Biochemist: The target is a Flavobacterium protein, the antitoxin SocA-like Panacea domain-containing protein, or possibly one domain of it: MYNPVTIVNYFIKKYPNDEQLTPMKLIKLTYIAYGWYLALSDGEQLVDEEPQAWDLGPVLPTLYESLKKYGGNKVKEPIFLKSAVNDAISDQDSDFLDFIWDKYGNCSGRELSAITHTKGTPWSLVYPKGYNLTLPKELVKKYYETKMHEILERAS

The starting binder is a nanobody: EVQLVESGGGVVQPGRSLRLSCAASGFIKFYDIMHWVRQAPGKGLEWIGNILAKGLINYNPSLKSLVTISRDDSTNTLYLQMNSLRAEDTAIYYCARNPFLQLMLGGTGFHYDSWGKGTLVTVSS

Backbone model:
Amino acid sequence: MYNPVTIVNYFIKKYPNDEQLTPMKLIKLTYIAYGWYLALSDGEQLVDEEPQAWDLGPVLPTLYESLKKYGGNKVKEPIFLKSAVNDAISDQDSDFLDFIWDKYGNCSGRELSAITHTKGTPWSLVYPKGYNLTLPKELVKKYYETKMHEILERAS
Amino acid sequence: EVQLVESGGGVVQPGRSLRLSCAASGFIKFYDIMHWVRQAPGKGLEWIGNILAKGLINYNPSLKSLVTISRDDSTNTLYLQMNSLRAEDTAIYYCARNPFLQLMLGGTGFHYDSWGKGTLVTVSS
């Protein structure tokens, strides 16, 4: 498991020319990667934080605290981490994150927010306004497993 | 770079069972789709089945009752168990890889980006 800021820093470092790389985009990409990783690895967590259901979709609260100072602006530089918690991303996991970017990286933060908090998403099953409840790992895993099965059935 | 080597083929009598192995020389990623495919003499390729992670296994419906696919991530090995073998199961058996993540990007159909050399299974009395 990585610190969520390690994942965000991967995207910031690799895609410095993306002018839509806002806190919202970074948070939603990290959540989406978390969901796919759960499904594809059969339960392993990409990051060491559980998401919560907020008004505009799933959020990693500690990651949000690290990014909130940027508001709606592009995050231009990697977020500071103490060196003791800054883990290198394996080749396998960097390949995985590159495909997450290839699929979702053209979306704005607003578009990714919409994808992750529409009816039928894990967010929609948990969310009541004003409570910021945890999104259970197994609910998120099952949602992305359903998407995985649909992709495999269409390819076969 | 993943290289795949099949083993366990040979001559077997009808009605017997056989387990084939596919050893990978490189790292099989948890999101790789691993397939078994066979080619009988004078015929085209026949897909047997695939496995993505330990919990998602798909079979050719015509072979489903005769075969079992498994993978052991600790040894980078894919297995094909075949039961009640028949003469028509005589073929070269291949393992192959298809990256699932490319299907996420909207690709259609399976294309295999790595193949083994195959192992011959001959079912004869």

Where do they meet?

Structural biologist: On a mostly helical target surface formed by residues around Trp36 to Asp42, Gln92 to Tyr104 and Met148 to Ser156. All the structures and outcomes here are computed predictions, not measurements. Numbering runs sequentially along each chain, with no antibody scheme.

Biochemist: What does F30Y+L103W do to the nanobody?

Structural biologist: Phe30 in CDR1 lies against the target's Tyr37, Leu40, Ser41 and Gln92, and Leu103 in CDR3 against target Ile151 and Ala155. The pair is predicted to be very harmful. The mutant has no reliable placement on the target. Either larger side chain might crowd its site, but their effects can't be separated.

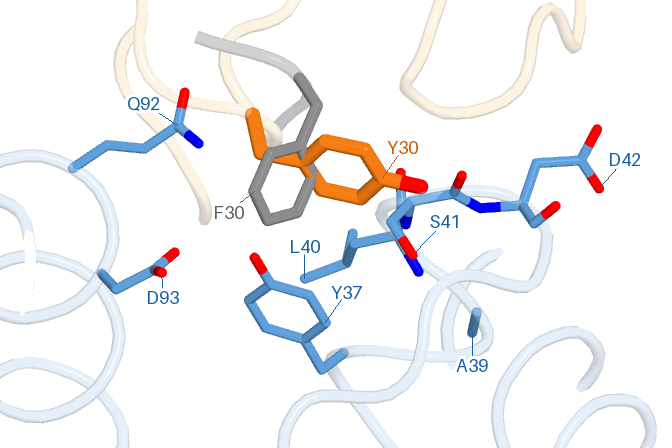
F30Y is overlaid on the earlier pose near target Tyr37, Leu40, Ser41 and Gln92, with the old side chain gray, the new one orange and target residues blue. Throughout, dashed lines are the polar contacts of just the one model drawn; the text goes by what most predictions agree on, which may be fewer bonds.

Biochemist: And K29Q+F110W?

Structural biologist: Lys29 in CDR1 touches target Gln92 and forms a salt bridge with Asp95, while Phe110 in CDR3 rests on target Ala155 and Ser156. Together the substitutions are predicted to be harmful. Gln29 hydrogen-bonds to target Asp95, Trp110 adds target Leu152, and binder Gly109 gains a backbone hydrogen bond with target Ala155. Losing the charge pair may outweigh those gains.

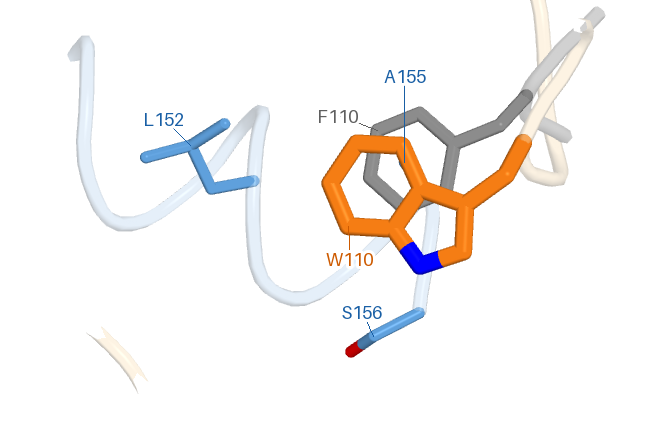
F110W is shown with target Leu152, Ala155 and Ser156.

Biochemist: What about M104L?

Structural biologist: Met104 in CDR3 contacts the target's Trp36 and Lys103, and its backbone hydrogen-bonds to that lysine. This substitution is predicted to be helpful, giving the best design so far, on which we now build. Leucine keeps those contacts and also reaches target Ile151, so its branched shape probably fits this hydrophobic spot better.

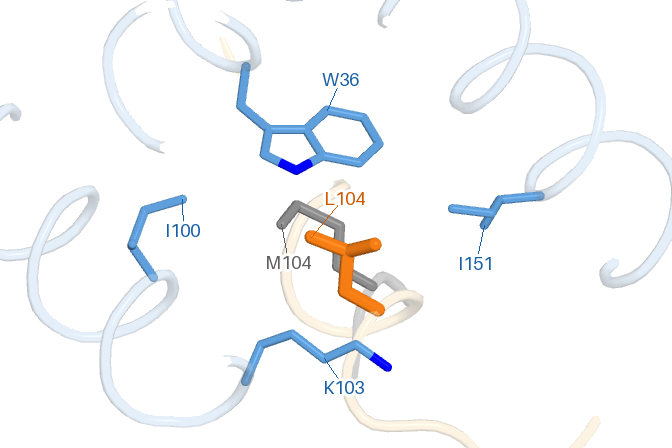
M104L is shown among target Trp36, Lys103 and Ile151.

Biochemist: How does Y31E+G109V fare?

Structural biologist: In the best design so far, Tyr31 in CDR1 covers target Leu40, Phe96 and Phe99, and Gly109 in CDR3 grazes target Ala155. The prediction is that the pair is severely harmful. No convincing complex emerges. A charge beside hydrophobic residues could be costly, or valine could restrict a loop that needs glycine's flexibility.

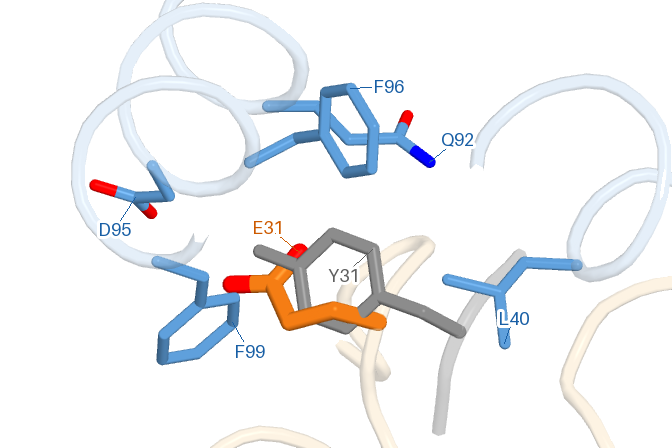
Y31E appears beside target Leu40, Phe96 and Phe99.

Biochemist: What happens in CDR2 with K54N+L56Y?

Structural biologist: Lys54 lies against target Asp42, and Leu56 against target His149. The combination is predicted to be helpful, and both substitutions are carried forward. Asn54 still touches Asp42 and hydrogen-bonds to the backbone of target Ala39, while Tyr56 spans target Met148 and His149. The gain could come from the new bond, the broader ring or both.

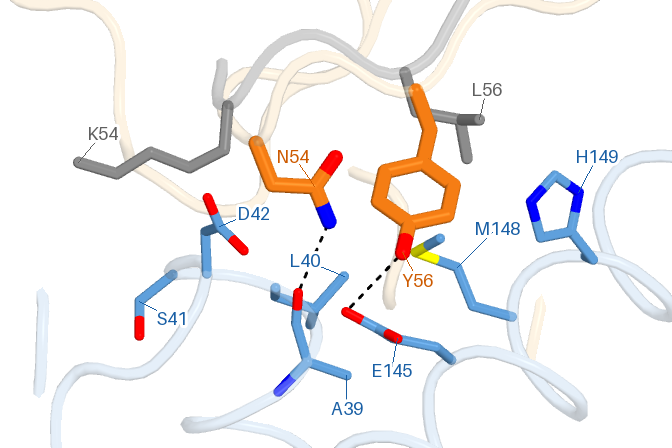
K54N+L56Y is shown with target Ala39, Asp42, Met148 and His149.

Biochemist: And F100R+G107L, in CDR3?

Structural biologist: Phe100 sits among the target's Trp36, Leu40, Met148, Ile151 and Leu152, whereas binder Gly107 makes no lasting contact. These changes are predicted to be highly harmful. The mutant can't be placed with confidence. Burying arginine's charge in a hydrophobic pocket is a plausible cause, though the new leucine may contribute.

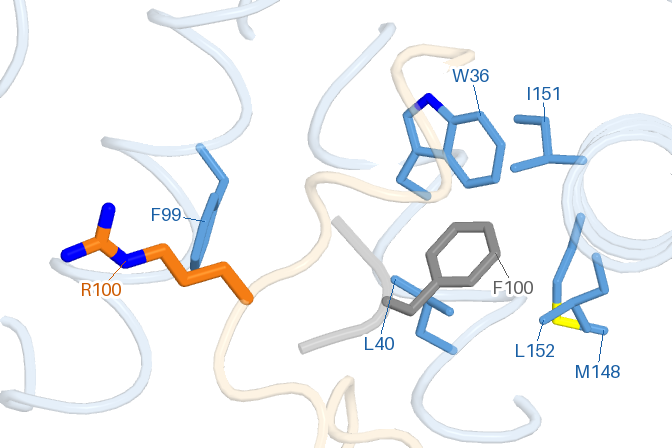
F100R is overlaid on the earlier pose among target Trp36, Leu40, Met148, Ile151 and Leu152.

Biochemist: What about K29Y+G107P?

Structural biologist: Binder Lys29 touches target Gln92 and pairs with Asp95, while binder Gly107 has no regular partner. A harmful effect is predicted. Tyr29 keeps only the Gln92 contact, and Pro107 gains none. Backbone hydrogen bonds from binder Phe30 to target Gln92 and from binder Gly109 to target Ala155 also disappear. Both mutants lacking Lys29 do worse, which suggests the salt bridge matters, but neither changes it alone.

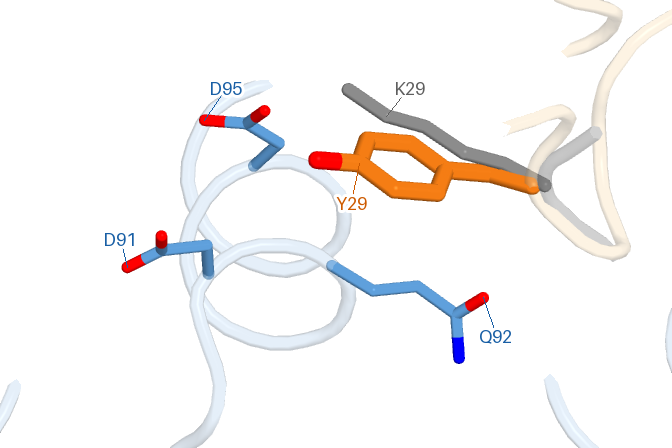
K29Y appears with target Asp91, Gln92 and Asp95.

Biochemist: What does F100V do?

Structural biologist: It replaces the ring lying among target Trp36, Leu40, Met148, Ile151 and Leu152, and is predicted to be very harmful. Valine reaches only Leu152, and neighboring contacts rearrange, with binder Leu101 losing target Leu40. Valine is hydrophobic but seems too short to fill the pocket.

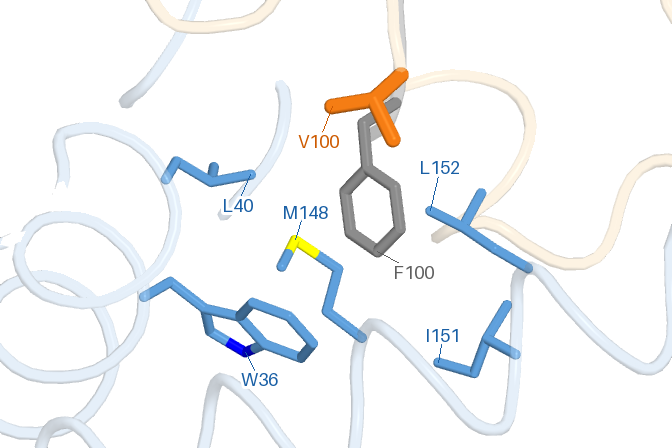
F100V is shown with target Trp36, Leu40, Met148, Ile151 and Leu152.

Biochemist: And F100L?

Structural biologist: Starting from the same phenylalanine in the same pocket, this too is predicted to be strongly harmful. Leucine retains target Leu40, Met148 and Leu152 but misses Trp36 and Ile151, and binder Phe30 loses its backbone hydrogen bond to target Gln92. The pocket apparently needs the reach and flat face of an aromatic ring.

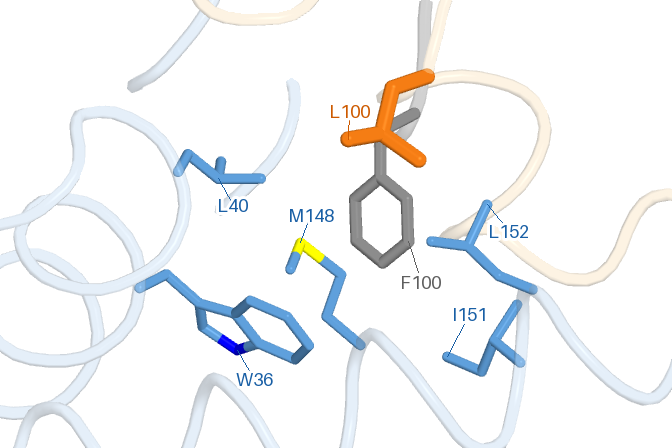
F100L appears among target Trp36, Leu40, Met148, Ile151 and Leu152.

Biochemist: How about Q102R?

Structural biologist: Gln102 in CDR3 only brushes target Phe99. The substitution is predicted to be harmless but brings no clear gain, so it isn't kept. Arginine lies more fully against Phe99, yet its charged tip can probably stay in water, which may explain the tolerance.

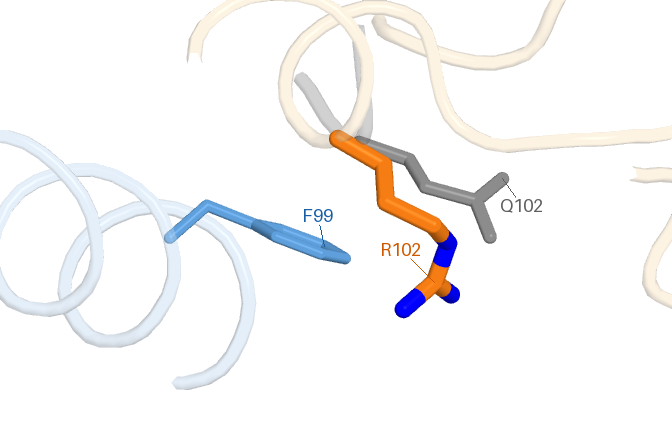
Q102R is shown beside target Phe99.

Biochemist: What happens with F30E?

Structural biologist: Binder Phe30 now contacts target Tyr37, Leu40, Ser41, Gln92 and Phe96, with a backbone hydrogen bond to Gln92. Glutamate here is predicted to be very harmful. There is no dependable structure to read contacts from, but the likely problem is trading a ring for a negative charge in a largely nonpolar site.

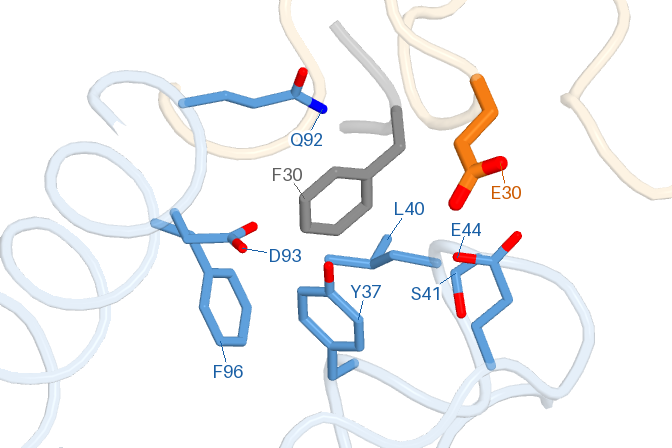
F30E appears with target Tyr37, Leu40, Ser41, Gln92 and Phe96.

Biochemist: And F30L?

Structural biologist: This removes the same ring from the site between target Tyr37 and Phe96. It is predicted to be harmful, though less so than glutamate. Leucine preserves the backbone bond and most contacts but loses Phe96, while binder Tyr31 gains a hydrogen bond to target Asp95. A smaller hydrophobic side chain seems to be only a partial replacement.

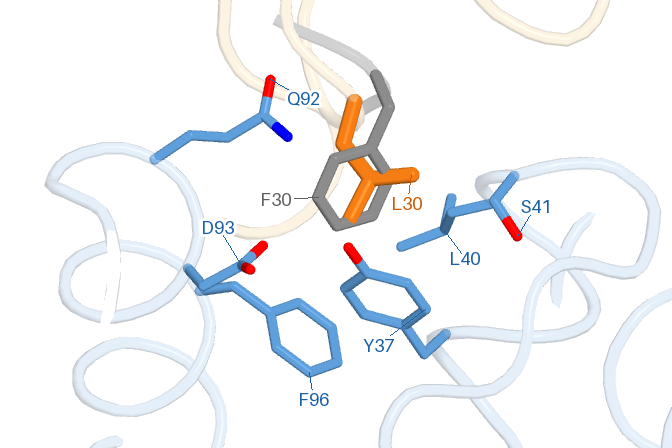
F30L is shown among target Tyr37, Leu40, Ser41, Gln92 and Phe96.

Biochemist: What about F100P+T108N?

Structural biologist: In CDR3, Phe100 fills the pocket by target Trp36 and Leu152, and Thr108 skims target Ala155. The pair is predicted to be severely harmful, and the mutant's position on the target is uncertain. Proline removes the aromatic ring and constrains the backbone. That would fit the other Phe100 results, although T108N isn't assessed separately.

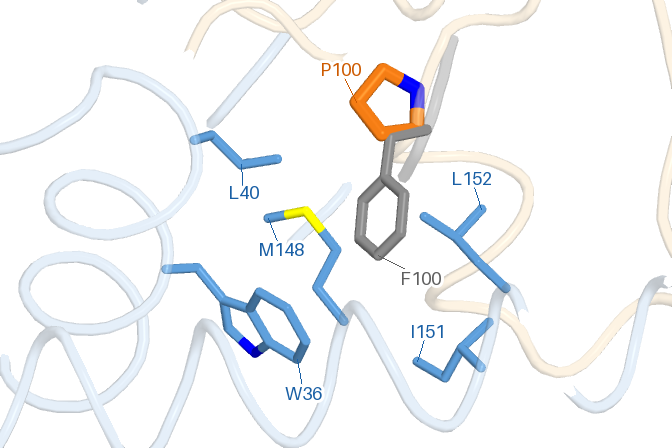
F100P appears with target Trp36, Leu40, Met148, Ile151 and Leu152.

Biochemist: How does N58Q fare?

Structural biologist: Asn58 in CDR2 scarcely reaches target Leu152. Lengthening it is predicted to be helpful, and this mutant becomes the best design so far. Gln58 rests against Leu152 and hydrogen-bonds both to its backbone and to target Ser156. Binder Tyr56 also gains a hydrogen bond to target Glu153. The extra methylene probably brings the amide within reach of its partners.

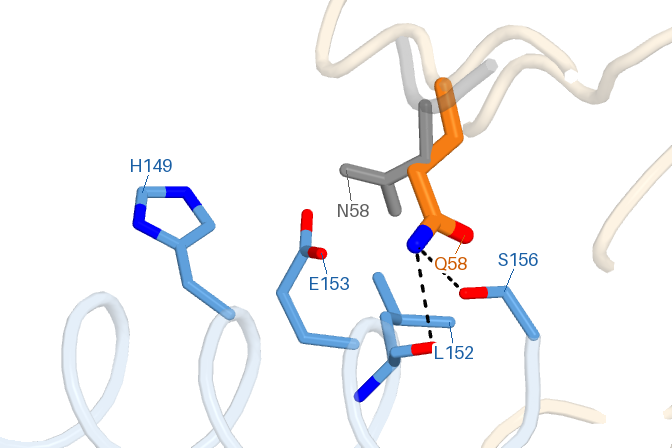
N58Q is shown with target Leu152, Glu153 and Ser156.

Biochemist: And N98S+P99N?

Structural biologist: Both are in CDR3, where Asn98 has no consistent target contact and Pro99 leans on the target's Phe99. This pair is predicted to be helpful and is carried forward. Ser98 still has no steady contact, and Asn99 only grazes Phe99, which binder Leu105 now touches. Binder Tyr31 loses target Leu40 and Phe96, and binder Leu101 also loses Leu40. The contacts don't explain the improvement.

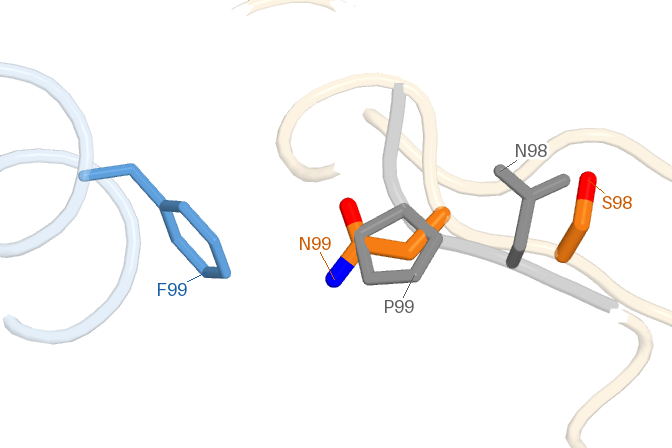
N98S+P99N appears beside target Phe99.

Biochemist: What does Y56F+Q102K do?

Structural biologist: Binder Tyr56 lies on target Met148, His149 and Leu152 and hydrogen-bonds to Glu153, while binder Gln102 touches target Phe99. The changes are predicted to be harmless, leaving things about level, and aren't kept. Phe56 and Lys102 preserve the packing, but the bond to Glu153 goes. The hydroxyl looks dispensable, unless the lysine offsets its loss.

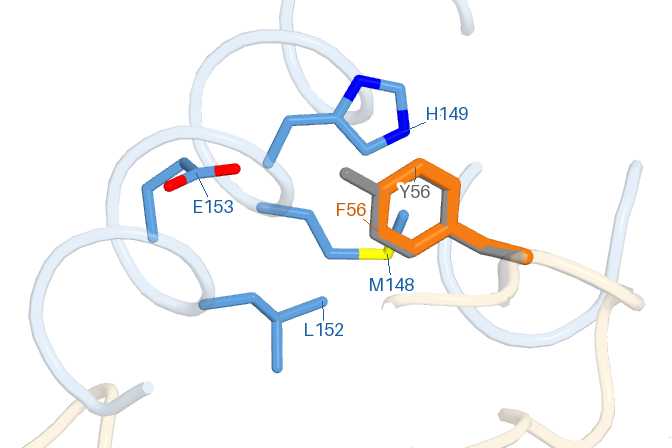
Y56F is shown with target Met148, His149, Leu152 and Glu153.

Biochemist: Which design comes out best overall?

Structural biologist: The one carrying K54N+L56Y+N58Q+N98S+P99N+M104L, which is predicted to be far better than the start and has a confidently modelled interface: EVQLVESGGGVVQPGRSLRLSCAASGFIKFYDIMHWVRQAPGKGLEWIGNILANGYIQYNPSLKSLVTISRDDSTNTLYLQMNSLRAEDTAIYYCARSNFLQLLLGGTGFHYDSWGKGTLVTVSS

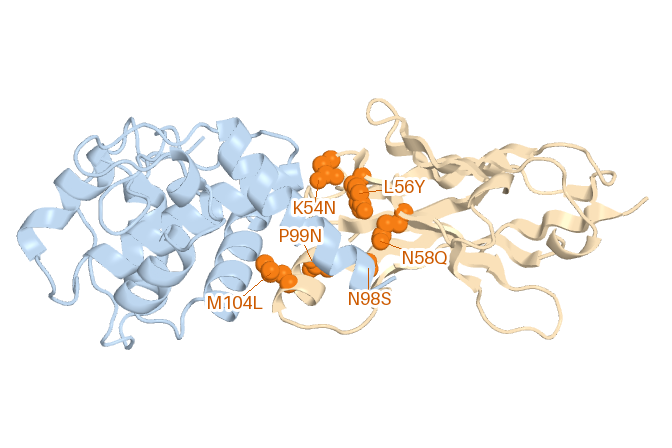
The whole final complex is shown with the target pale blue, the binder pale orange and side chains that differ from the start as orange spheres.

Biochemist: So what does this target want from a binder?

Structural biologist: The predictions favor two aromatic anchors: binder Phe100 among target Trp36, Leu40, Met148, Ile151 and Leu152, and binder Phe30 against target Tyr37, Leu40 and Phe96. Around them, they favor leucine at binder position 104, beside target Trp36, and glutamine at 58, long enough to hydrogen-bond to target Leu152 and Ser156.

With less certainty, because the evidence comes from paired substitutions, they favor a binder with Lys29 opposite target Asp95, Asn54 by the backbone of target Ala39, an aromatic ring at 56, and Ser98 with Asn99. Binder position 102 accepts long polar or positive side chains. What they disfavor most clearly is shrinking either anchor, even to leucine, or putting a charge in its place.